The target is a helix-turn-helix domain protein from Methylophaga: MQKKAKNRAEIIEQLKERMNSFKLTVTHDPLVPEWLAADMLRLKSDVFVEIVLLDDCPLKPIYKSGGRFYRLDDIAEFYETYE

The starting design is a 94-residue minibinder: LRRLLRRLRDLLTRFLAPRGLRVRILQAILPDEELPNATYFFAASRIGDDPDDDVGKIAVILDPSGRVEGFYIDENDEQHDFSPAQVAEIARIL

A model of the two together, with the target as the first chain:
Amino acid sequence: MQKKAKNRAEIIEQLKERMNSFKLTVTHDPLVPEWLAADMLRLKSDVFVEIVLLDDCPLKPIYKSGGRFYRLDDIAEFYETYE
Amino acid sequence: LRRLLRRLRDLLTRFLAPRGLRVRILQAILPDEELPNATYFFAASRIGDDPDDDVGKIAVILDPSGRVEGFYIDENDEQHDFSPAQVAEIARIL
Repeated sequence: MQKKAKNRAEIIEQLKERMNSFKLTVTHDPLVPEWLAADMLRLKSDVFVEIVLLDDCPLKPIYKSGGRFYRLDDIAEFYETYE
Repeated sequence: LRRLLRRLRDLLTRFLAPRGLRVRILQAILPDEELPNATYFFAASRIGDDPDDDVGKIAVILDPSGRVEGFYIDENDEQHDFSPAQVAEIARIL
């Protein structure tokens, strides 16, 4: 895929569309399951987990029954800085 | 829940094996106030390749009315629905 600069709002809308593709409800402050967070960043799940577990990673997991989740806004911010 | 996921994985592997794909379990998300569907997620990879090198994602979704949906999203983000016969087999497991 060709690189293209995107603003924060465009990134958020594309991430919401991907959640909808998997029939996940998009609320005011959506939570994204870990496998999908990795997918959104085009990372293998084990690579994503290694990155998130580093002490200095700004992307912080939220623990719920069923595993780890991430705020959509946090993923979008991480996406902007990760290239 | 783990036995259900393994049965779904094995069934989905049968559905996708003619395409040279194998299936592994990703996550099950059970219904709650915010997410009313039961949703079961899997990844597909090519047989013979690194099993962590996914070429697609599979969703099996059970809504509150009891309706079952199943589909595969490939690496080009295109959706491929399972046939009605395949969905019926999934529904018998759920």

The site centres on target F22 and W35, both on helices. Binder F41 and K57 touch both rings, L26 and Q27 rest on W35, and F71 and I73 cover F22. Around them, binder D32, K57, E69 and D77 form salt bridges with target K64, D39, K23 and R18, respectively. All structures and binding effects here are computed, not measured. Each step alters the parent sequence, meaning the best design so far.

The binder with L26Y is predicted to be a much weaker hit than the parent sequence. Leucine on the first strand lies against target W35, whereas the tyrosine variant has no reliable placement. The larger ring may not fit there.

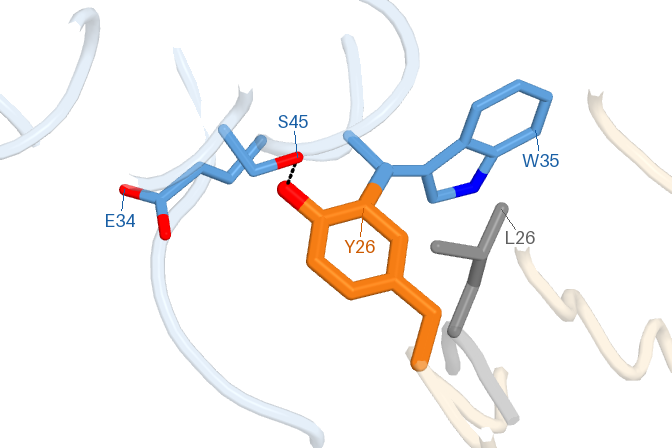
L26Y is shown with the old side chain gray, the new one orange, and target E34, W35 and S45 blue. Here and below, any dashes link polar atoms that lie close in one sampled model; the discussion ignores those that don't recur across predictions.

The likely effect of K57L is that modelled binding gets much weaker. This third-strand lysine touches target F22 and W35 while pairing with D39. Leucine cannot supply the charge, which may explain why the variant finds no settled position.

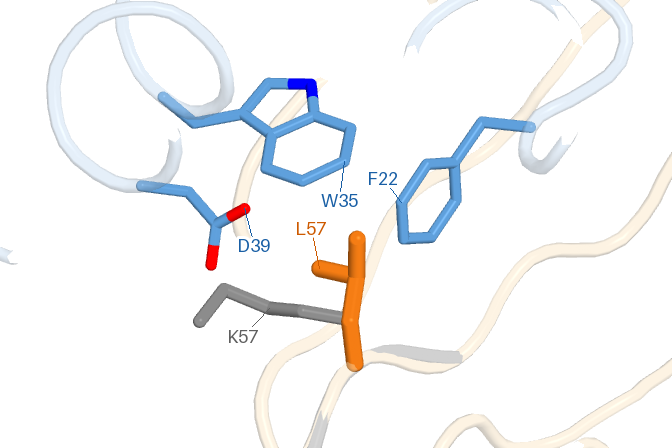
K57L is overlaid on the parent pose beside target F22, W35 and D39.

Should E34D+N37V be made, recognition of the target is expected to deteriorate sharply. Binder E34 only grazes target T25, and binder N37 has no lasting contact, yet the complex becomes uncertain. The contacts do not explain this, and neither loop change can be singled out.

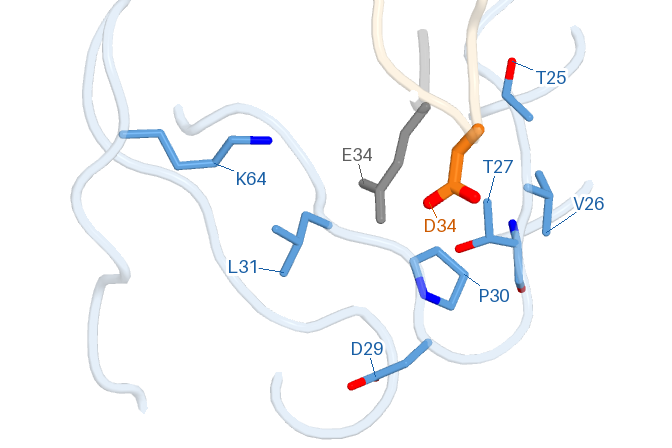
E34D is overlaid on the parent pose near target T25, T27 and K64.

For L26I, predicted binding to the target is lower. Isoleucine still touches target W35, as leucine does. Together with the tyrosine result, this suggests that the position depends on leucine's shape as well as its hydrophobicity.

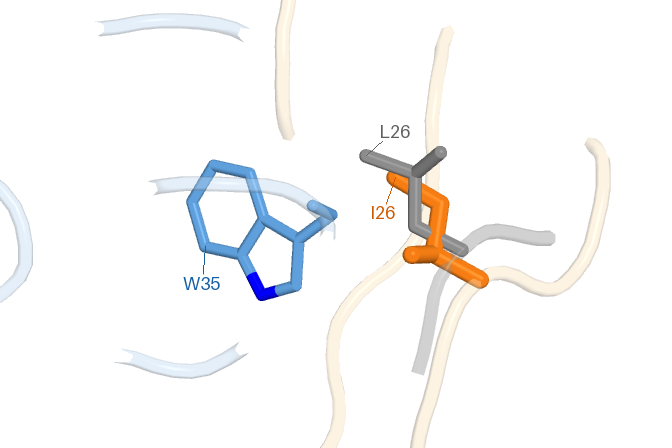
L26I is shown beside target W35.

The binder with I73V is modelled as a hit comparable to the parent sequence. The shorter fourth-strand side chain loses target S21 but keeps F22, so the serine contact appears dispensable. The change is not kept.

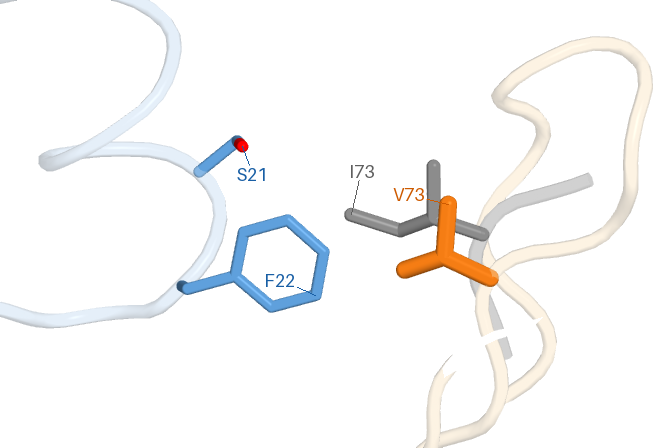
I73V is shown with target S21 and F22.

The expected effect of Q27W+D53Y is that binding gets much weaker. Binder Q27 lies on target W35 and hydrogen-bonds to the G66 backbone, while binder D53 only brushes target K44. The variant has no dependable binding geometry. Losing the glutamine is a plausible cause, though this step cannot separate the changes.

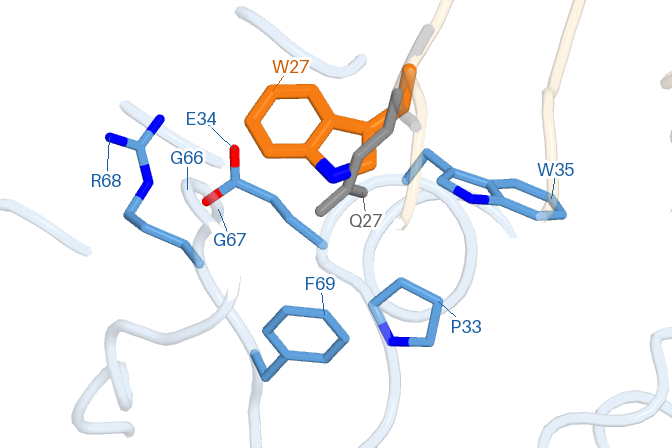
Q27W is shown among target residues including W35, G66 and R68.

Should D53Y+K57Y be made, recognition is predicted to continue essentially unaltered. Binder Y53 makes no lasting contact. Y57 keeps target F22 and W35 and replaces the salt bridge to D39 with packing and a hydrogen bond, perhaps supplying the polar partner that leucine cannot. Neither change is retained.

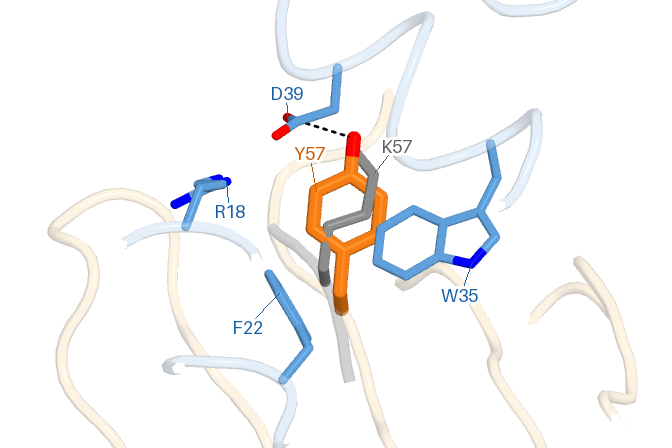
K57Y is shown with target R18, F22, W35 and D39.

For L30A, computed binding is higher, and the change enters the parent sequence. The loop leucine has no stable contact, while alanine lightly touches target S65, and binder D52 gains packing against target K44. Removing bulk may let the binder seat differently.

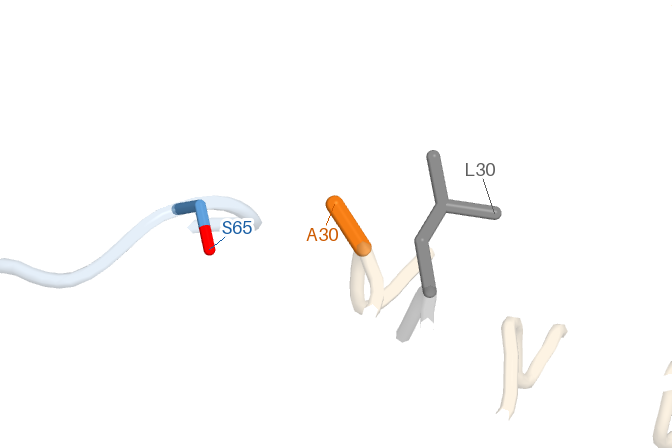
L30A is shown near target S65.

The binder with D52Y is a predicted hit comparable to the parent sequence, which stays in place. Both loop residues lie against target K44, so the ring seems to add nothing useful.

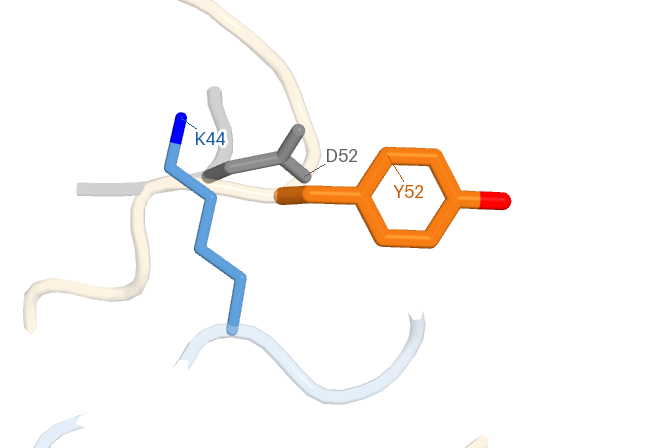
D52Y is shown beside target K44.

The likely effect of E34S is that modelled binding gets neither stronger nor weaker. In the current parent sequence, binder E34 pairs with target K64; serine instead makes a backbone hydrogen bond to target T25. The two interactions may offset each other, and glutamate stays.

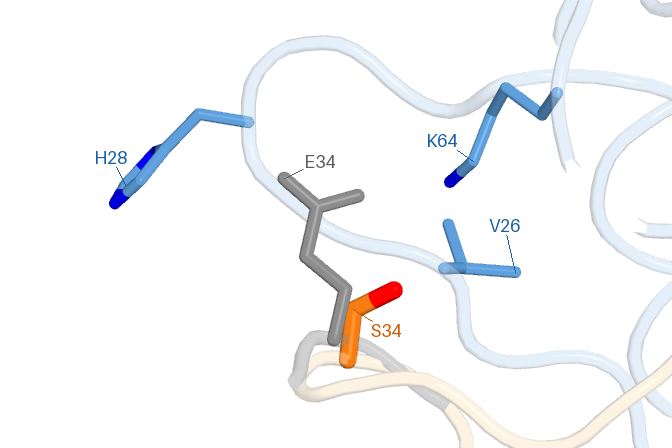
E34S is shown with target V26, H28 and K64.

Should E75R be made, recognition is expected to deteriorate severely. The loop glutamate has no persistent target contact, yet reversing its charge leaves the binder without a reliable placement. Direct contacts offer no explanation.

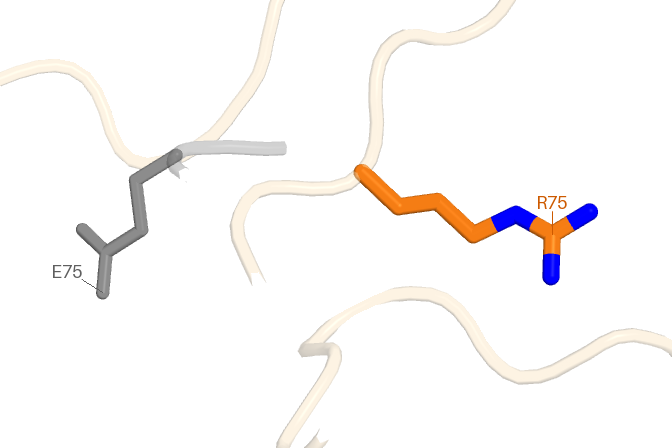
E75R is overlaid on the parent pose, with no target residue close enough to draw.

For V87I, predicted binding is steady. Neither side chain engages the target from this position on the second helix, and the change is dropped.

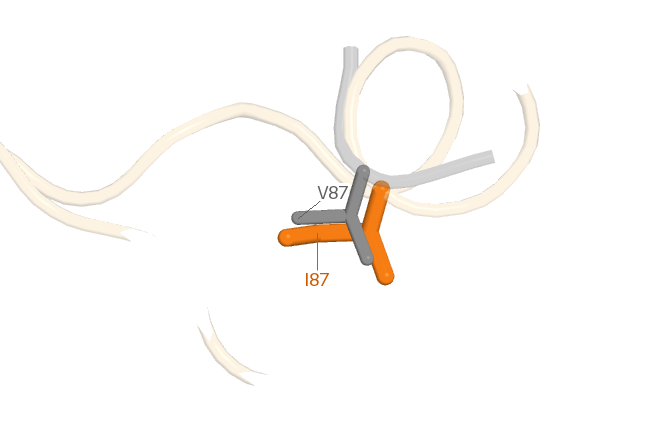
V87I is shown with no target residue close enough to draw.

The binder with I29Y is computed to be a weaker hit than the parent sequence. The first-strand isoleucine sits against target P33 and F69. Tyrosine keeps F69 but trades P33 for L24, and binder K57 loses its packing on target D39. The ring may be too bulky for this patch.

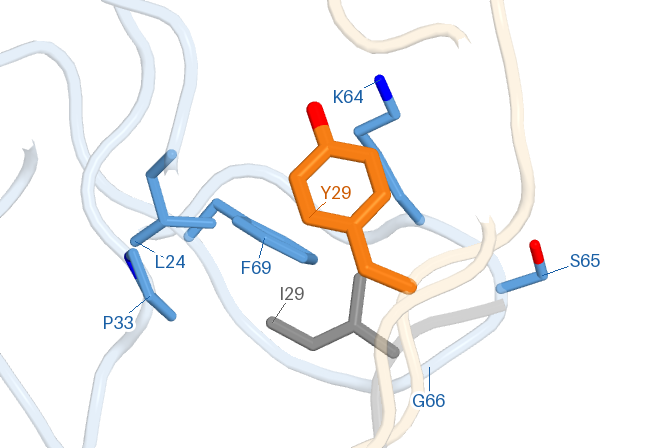
I29Y is shown among target residues including L24, P33 and F69.

The predicted effect of L35E is that binding gets stronger, and the change is carried forward. The loop leucine touches target L24, whereas glutamate hydrogen-bonds to both the backbone and side chain of target T25, which apparently suits a polar partner. Elsewhere, binder D53 gains a salt bridge to target K44, while binder D52 and K57 lose packing on target K44 and D39, respectively.

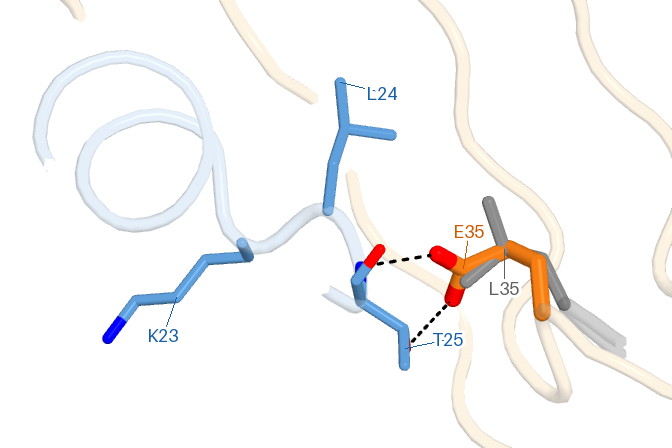
L35E is shown with target K23, L24 and T25.

Should I29V+I73V be made, recognition is predicted to improve, so both join the parent sequence. V29 retains target P33 and F69, and V73 keeps target F22 without S21. Binder Q27 gains hydrogen bonds to the backbones of target E34, W35 and R68, possibly because a smaller neighbour lets it settle closer. The earlier neutral result for I73V points toward I29V, but that change is not tested alone.

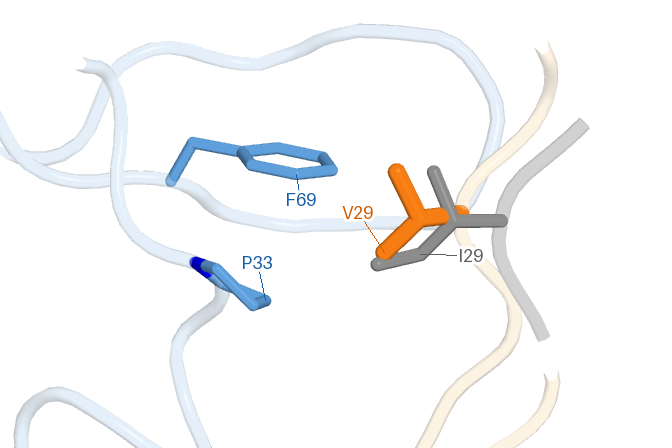
I29V is shown beside target P33 and F69.

For K57Y, modelled binding is much lower. Lysine still spans target F22, W35 and D39 in the parent sequence, but the tyrosine variant cannot be placed with confidence. Since tyrosine is tolerated alongside D53Y in the starting design, its effect seems to depend on the surrounding sequence.

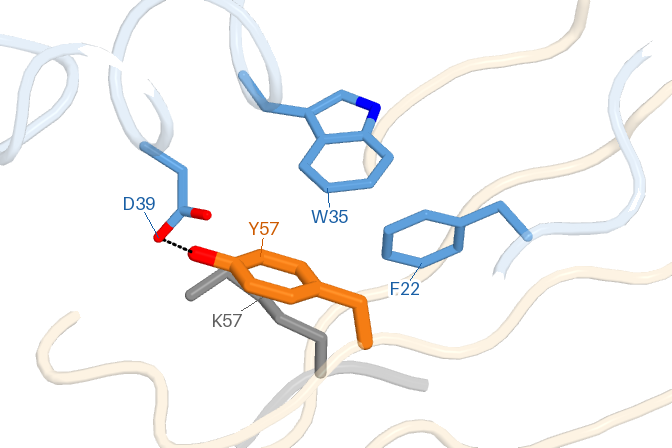
K57Y is shown with target F22, W35 and D39.

The binder with Q27G is predicted to be a far weaker hit than the parent sequence. Glutamine touches target P33 and W35 and hydrogen-bonds to the target backbone at E34, W35, G66 and R68. Glycine keeps none of this, and a new salt bridge between binder D77 and target R42 apparently cannot compensate.

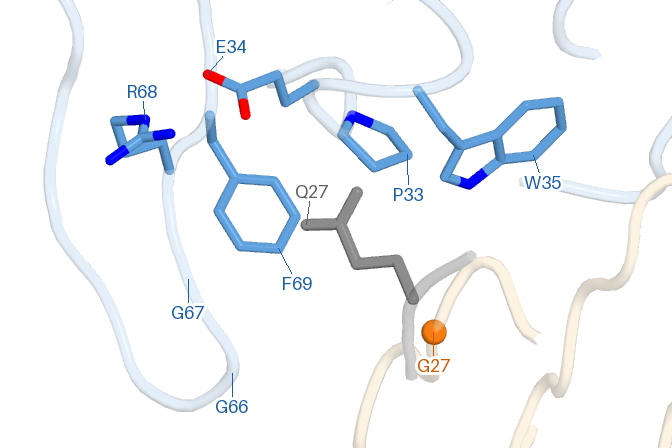
Q27G is shown among target residues including P33, E34, W35, G66 and R68.

The best design carries I29V+L30A+L35E+I73V and is predicted to bind far better than the start: LRRLLRRLRDLLTRFLAPRGLRVRILQAVAPDEEEPNATYFFAASRIGDDPDDDVGKIAVILDPSGRVEGFYVDENDEQHDFSPAQVAEIARIL

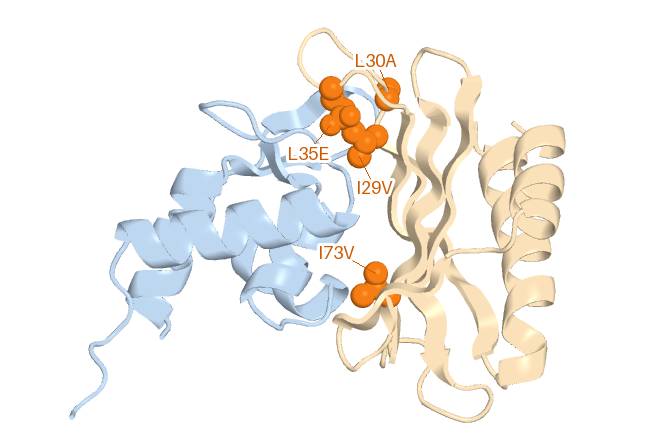
The final complex is shown with the target pale blue, the binder pale orange, and side chains that differ from the start as orange spheres.

The predictions favor a binder whose strands cover target F22 and W35 with closely fitted nonpolar side chains: leucine at 26, phenylalanine at 41 and 71 (both unvaried here), and valine or isoleucine at 73. Two polar residues appear to anchor this surface. Glutamine at 27 hydrogen-bonds to the target backbone, and lysine at 57 lies along both rings while pairing with target D39. At 29, a compact branched side chain suits target P33 and F69.

Around the edge, the predictions favor alanine at binder position 30 and a hydrogen-bonding glutamate at 35, facing target T25. Acidic binder residues 32, 53, 69 and 77 complement target K64, K44, K23 and R18. Changes to avoid are tyrosine at 26 or 29, isoleucine at 26, loss of the glutamine at 27 and, given its inconsistent tolerance, replacement of the lysine at 57. Loops with little target contact also call for caution, since both E75R and E34D+N37V sharply reduce predicted binding.